Interviewer: The target is urease subunit gamma: MHLTVREEERIQLWAAAEMARRRLEKGVKLNYPEAIAVISDEILERAREGVIPMLTDMMEYGATILKREHVMVGVPDMLTILQVEALFPDGTKLVTVMNPIRD

The starting nanobody, numbered sequentially, is: EVQLVESGGGLVQPGGSLRLSCAASGFFFDFTGLSWVRQAPGKGLEWIGRIDRYGNTKYNPSLKSLVTISRDNSKNTLYLQMNSLRAEDTATYYCATVSSYYFIYTMLYWGQGTTVTVSS

Backbone model:
Amino acid sequence: MHLTVREEERIQLWAAAEMARRRLEKGVKLNYPEAIAVISDEILERAREGVIPMLTDMMEYGATILKREHVMVGVPDMLTILQVEALFPDGTKLVTVMNPIRD
Amino acid sequence: EVQLVESGGGLVQPGGSLRLSCAASGFFFDFTGLSWVRQAPGKGLEWIGRIDRYGNTKYNPSLKSLVTISRDNSKNTLYLQMNSLRAEDTATYYCATVSSYYFIYTMLYWGQGTTVTVSS
Repeated sequence: MHLTVREEERIQLWAAAEMARRRLEKGVKLNYPEAIAVISDEILERAREGVIPMLTDMMEYGATILKREHVMVGVPDMLTILQVEALFPDGTKLVTVMNPIRD
Repeated sequence: EVQLVESGGGLVQPGGSLRLSCAASGFFFDFTGLSWVRQAPGKGLEWIGRIDRYGNTKYNPSLKSLVTISRDNSKNTLYLQMNSLRAEDTATYYCATVSSYYFIYTMLYWGQGTTVTVSS
């Protein structure tokens, strides 16, 4: 399989996010890098699918993916801004999510 | 301990210019990306832009023509130059460290902020 560096990075992120989601299914709270992986993977997939085509809507969506109860203590306060370069139907855009873990 | 201290805020007339500084200590400044973020009264955070360790910048598209981010690694200092200021630029301005993982960026350590008021 001959993947570009970017495609390999995307698969690694997906794998990290999938491992984290399985931990959530078992009731295990996520640590800081696991929370980043889940939120980032979700944003990338929704952008690629084109189901949230407007950048401002994606920025709001990004704050709905994980709640405080899904993560370890301190993680919401550590993750103040998350930025993800995501491919939308009309090109690559920088998705900026402020305080992505709010509840 | 990581410390970031913003300065240079104050009262400025509409149409004026201002340069903010962020003095850094407690980490290897020349190996660290840095960002400016602002918060207007009663509003949420707004990302202004970032500068990587090599001096490459990325800006919020809505602010790109109004701001310039630079760094002086010999002084461990980050700068934000703002021009053609308007009342809507009234905000508290923060600097923050940038951590990057491929195409993902986070801001982990923040300064206390410096307040800019644009008023006649």

Designer: Nothing here is measured; all structures and effects on binding are a model's predictions.

Interviewer: The first step is I104Y, in the binder's CDR3, where isoleucine rests against target L13 and S40. What happens?

Designer: The variant is expected to be a weaker binder, so the start remains the incumbent. No reliable pose emerges, but tyrosine may be too bulky for this spot against the target's helices.

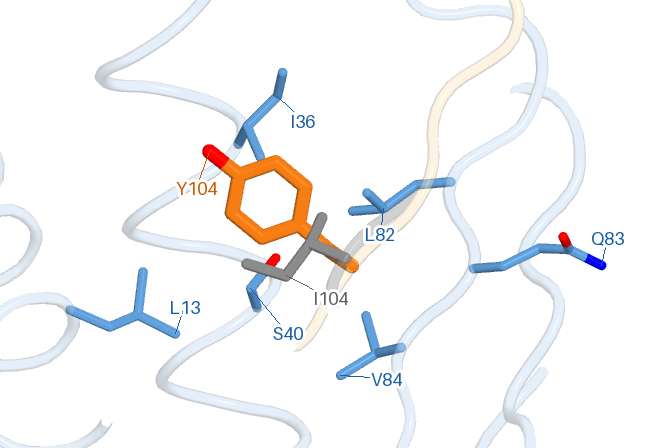
I104Y near target L13 and S40, with the old side chain gray, the new one orange and target residues blue. Only one of the repeated predictions is pictured each time, with dashes for its possible hydrogen bonds; the text goes by what most predictions agree on, which may be fewer bonds.

Interviewer: What about Y102G+F103G? Binder Y102 touches target E9 and hydrogen-bonds to Q12. Binder F103 lies against target R6, L13, L44 and E85, sharing a backbone hydrogen bond with E85.

Designer: The pair is computed to be favorable and becomes the incumbent. G102 only grazes target R6 and E9, while G103 keeps the backbone bond. Binder Y105 gains a hydrogen bond to target E85, binder L45 shifts from target M98 to I81, and binder T106 loses target Y32 and L79. Glycine's flexibility may let the loop settle better, though this step cannot credit either mutation alone.

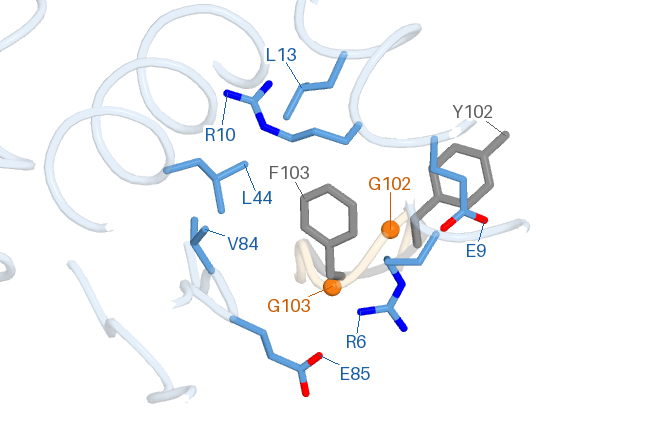
Y102G+F103G beside target R6, E9, L13, L44 and E85.

Interviewer: With both glycines in place, how does I104S fare, at the contact with target L13 and S40?

Designer: It is expected to be a far weaker binder, and its placement is uncertain. Small, polar serine probably cannot replace isoleucine's hydrophobic packing.

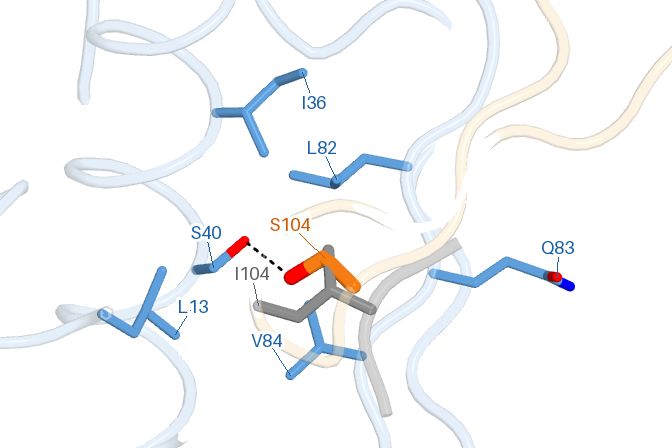
I104S among target L13, I36 and S40.

Interviewer: Binder Y105 pairs its backbone with target Q83, leans on Q83 and E85, and hydrogen-bonds to E85. What does Y105K do?

Designer: That is computed to be strongly unfavorable, with no dependable structure. Lysine might seem suited to a nearby glutamate, but it likely lacks the flat surface needed to cover this strand.

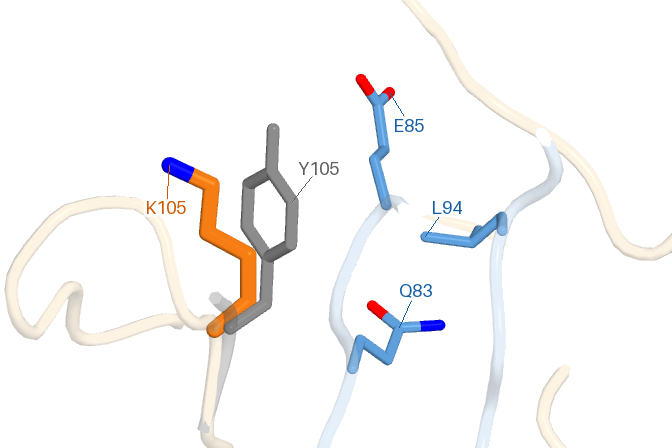
Y105K beside target Q83, E85 and L94.

Interviewer: And Y105N, replacing the same ring over target Q83 and E85?

Designer: A much weaker binder is expected, and the model cannot place it with confidence. Asparagine can form hydrogen bonds, so polarity alone seems insufficient.

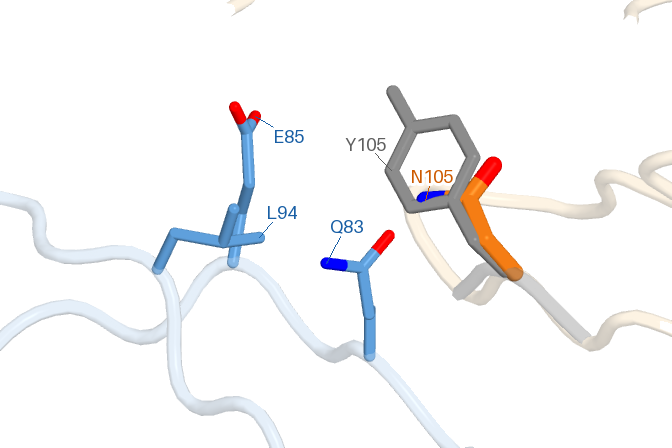
Y105N near target Q83, E85 and L94.

Interviewer: Binder G103 has just its backbone bond to target E85. What comes of G103F?

Designer: It is computed to be about neutral, so the incumbent keeps glycine. Phenylalanine retains the bond and touches target R6, E9, R10, L13, L44 and E85. Among other shifts, binder G102 bonds to target R6, while binder Y105 loses its hydrogen bond to target E85. The gains and losses may cancel.

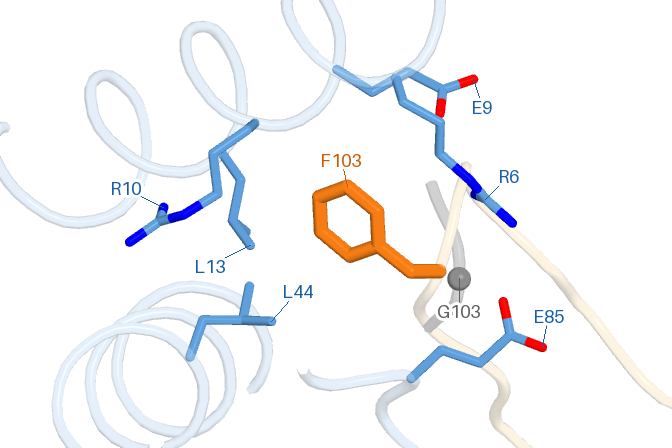
G103F among target R6, E9, R10, L13, L44 and E85.

Interviewer: How about Y105V, where the tyrosine covers target Q83 and E85?

Designer: The mutation is computed to be highly unfavorable, leaving no trustworthy pose. Valine suits strands and is hydrophobic, but presumably lacks the reach of the ring and its hydroxyl.

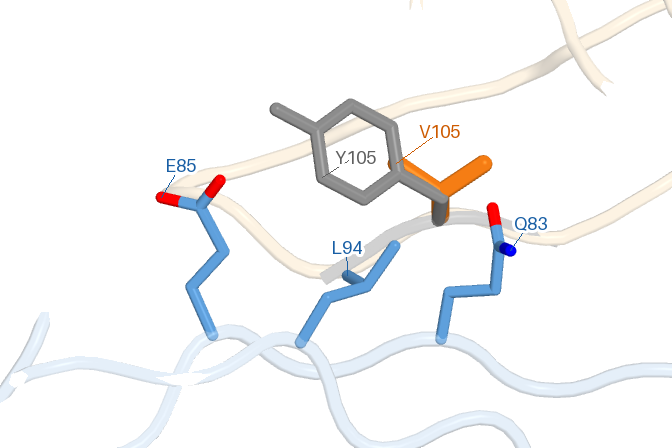
Y105V alongside target Q83, E85 and L94.

Interviewer: And G103Y, at the backbone link to target E85?

Designer: This variant is expected to be a weaker binder. The link survives, and tyrosine contacts target R6, R10, L44 and E85 and hydrogen-bonds to the R6 backbone. Binder G102 also bonds to target R6, and binder I104 reaches target I36. These added contacts do not explain the decline.

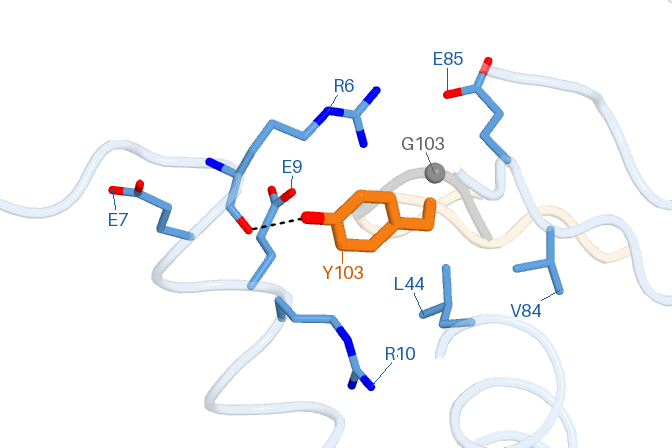
G103Y near target R6, R10, L44 and E85.

Interviewer: Further along CDR3, L108 sits against target M78. What is the prediction for L108E?

Designer: It is computed to be favorable and joins the glycines in the incumbent. Glutamate trades the methionine contact for a hydrogen bond to target Y32. Binder K58 now touches target L94, and binder L45 leaves target I81. A carboxylate is a good partner for a tyrosine hydroxyl, which may contribute.

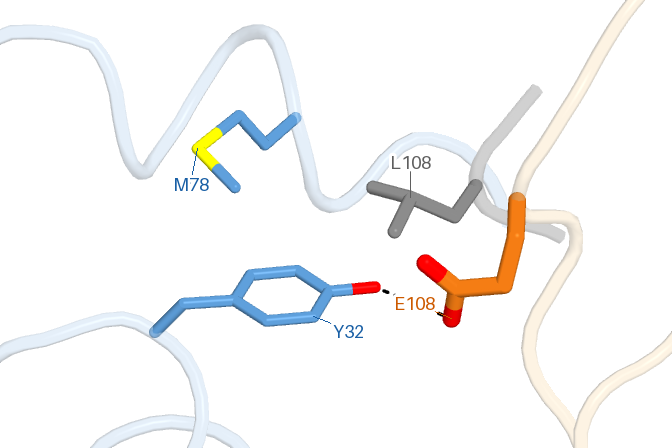
L108E with target Y32 and M78.

Interviewer: On this background, binder I104 still meets target L13 and S40. What does I104S do here?

Designer: Again a far weaker binder is expected, with no settled pose. The new glutamate apparently cannot make up for the lost hydrophobic side chain.

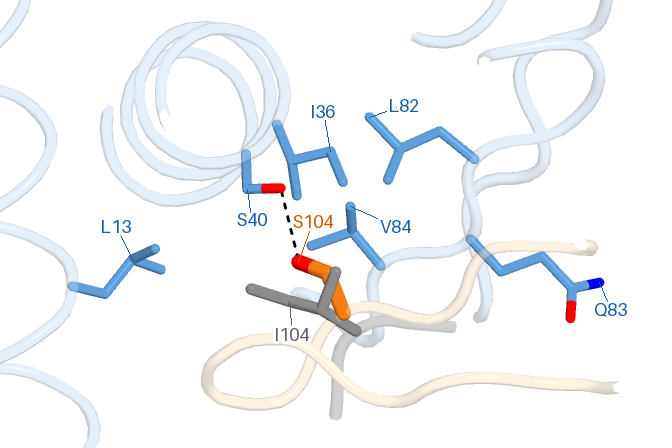
I104S beside target L13, I36 and S40.

Interviewer: And Y105N, now that the tyrosine touches target L94 as well as Q83 and E85?

Designer: It is computed to be very unfavorable here too. The bound arrangement is unclear, but asparagine is probably too short to span those residues.

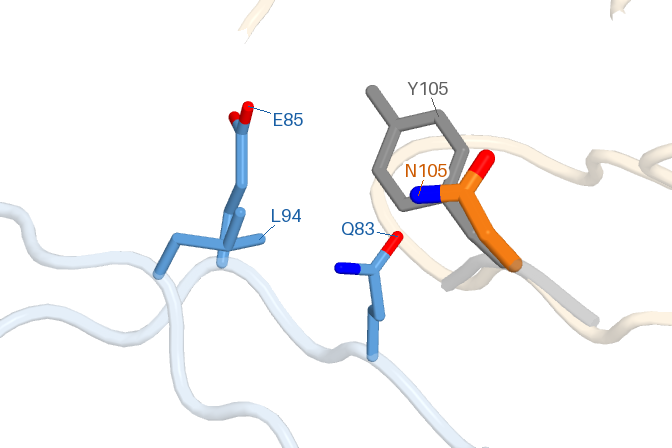
Y105N with target Q83, E85 and L94.

Interviewer: Binder G102 only brushes target R6 and E9. What happens with G102K?

Designer: The result is expected to be a weaker binder. Lysine lies against target E9 and hydrogen-bonds to Q12, but binder Y101, which makes those same contacts in the incumbent, loses both. Lysine seems to displace a better-suited neighbor.

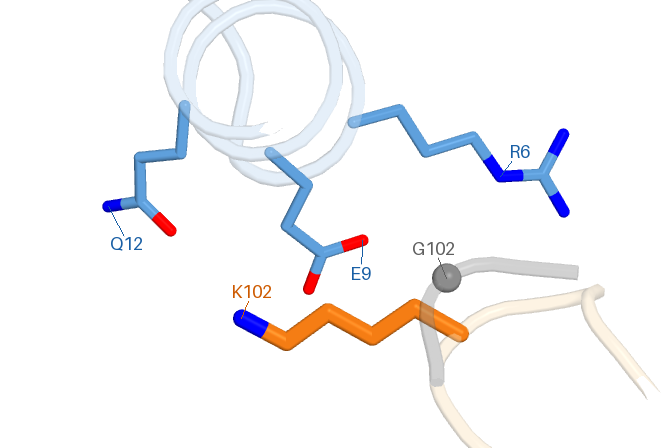
G102K near target R6, E9 and Q12.

Interviewer: And G102Y, from the same light contact with target R6 and E9?

Designer: Restoring that tyrosine is computed to be unfavorable. It touches target E9, and binder Y101 stops doing so. Both larger residues thus appear to compete with Y101, whereas glycine leaves it room.

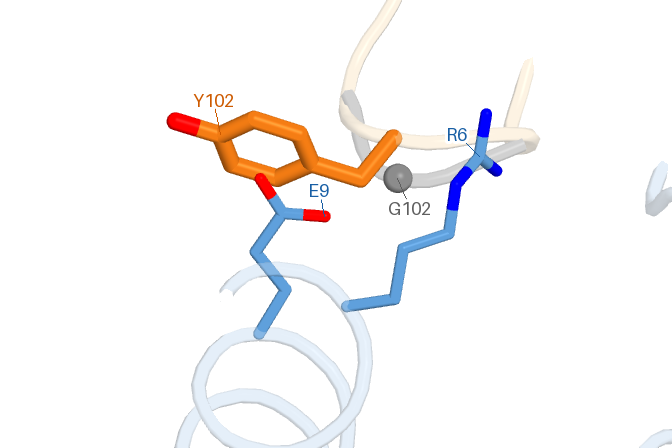
G102Y beside target R6 and E9.

Interviewer: What about G103W, where glycine pairs with the backbone of target E85?

Designer: It is expected to be a weaker binder than the incumbent. Tryptophan keeps the pairing and rests on target R6, R10, L44 and E85. Binder W110 gains a hydrogen bond to target T80, but binder Y105 and E108 lose theirs to target E85 and Y32, respectively. Fitting the large ring may shift the rest of the loop.

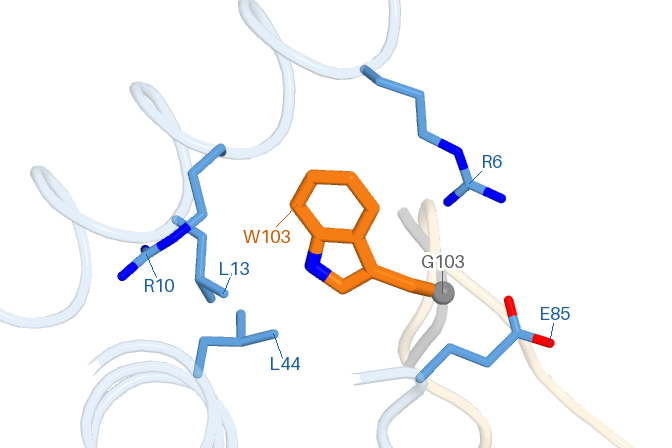
G103W among target R6, R10, L44 and E85.

Interviewer: In the binder's CDR2, K58 touches target L94. How does K58W fare?

Designer: That variant is expected to be a stronger binder and becomes the incumbent. Yet tryptophan makes no consistent contact with the target, and binder E108 loses its bond to target Y32. The contacts leave this gain unexplained.

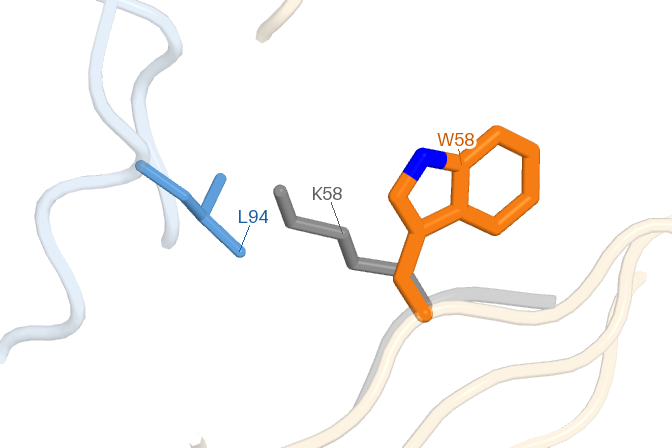
K58W near target L94.

Interviewer: With W58 carried forward, what does I104S do to the binder, at its contact with target L13 and S40?

Designer: It is computed to be severely unfavorable, and no convincing pose results. The same outcome on three backgrounds suggests that isoleucine anchors the loop.

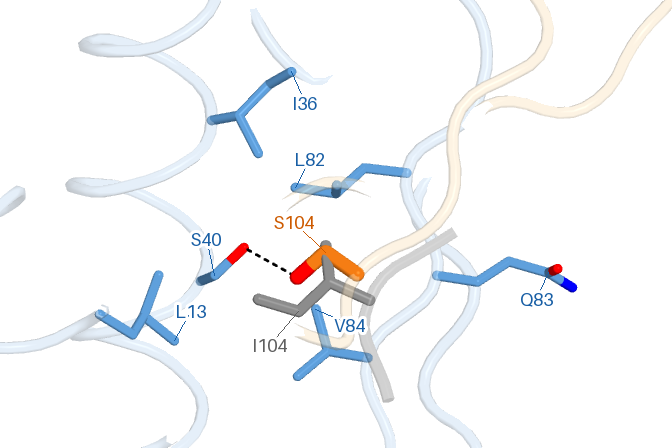
I104S with target L13, I36 and S40.

Interviewer: Which design ranks best overall?

Designer: The one carrying K58W+Y102G+F103G+L108E. It is expected to be a far stronger binder than the start, and its interface is predicted with confidence.

Its sequence is: EVQLVESGGGLVQPGGSLRLSCAASGFFFDFTGLSWVRQAPGKGLEWIGRIDRYGNTWYNPSLKSLVTISRDNSKNTLYLQMNSLRAEDTATYYCATVSSYGGIYTMEYWGQGTTVTVSS

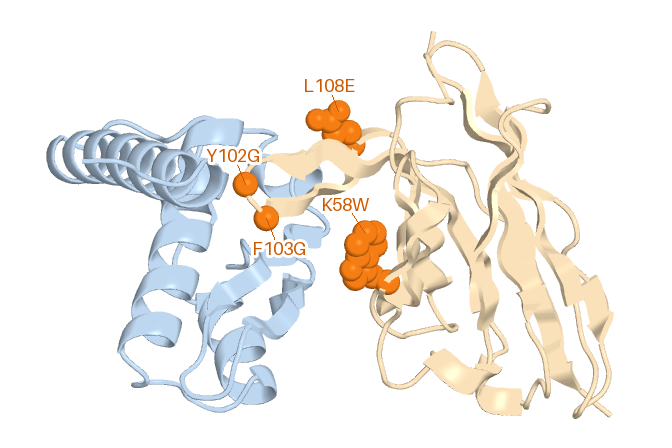
The whole final complex, with the target pale blue, the binder pale orange and the side chains that differ from the start as orange spheres.

Interviewer: So what does this target want from a binder?

Designer: The predictions favor a CDR3 that runs along the target's strand, with the backbones of binder G103 and Y105 bonded to target E85 and Q83. At binder position 104 they favor a medium-sized hydrophobic side chain against target L13 and S40: isoleucine outranks tyrosine and far outranks serine. At 105 they favor tyrosine, covering target Q83, E85 and L94 and hydrogen-bonding to E85, while lysine, asparagine and valine fall far behind.

Around that core, binder Y101 meets target E9 and Q12, and binder T106 meets target I36. Binder V37, M107 and W110 gather on target I81, and binder W47 and R50 engage target Q83. None of these positions is varied, so their preferences remain open.

The predictions also favor glycine at binder position 102, apparently to leave space for Y101, and glycine or phenylalanine at 103 over tyrosine or tryptophan. Binder E108 and W58 are favored too, although neither holds a steady target contact in the final model. What they discourage is replacing I104 or Y105, or crowding the loop beside them: extra contacts there do not by themselves bring stronger predicted binding.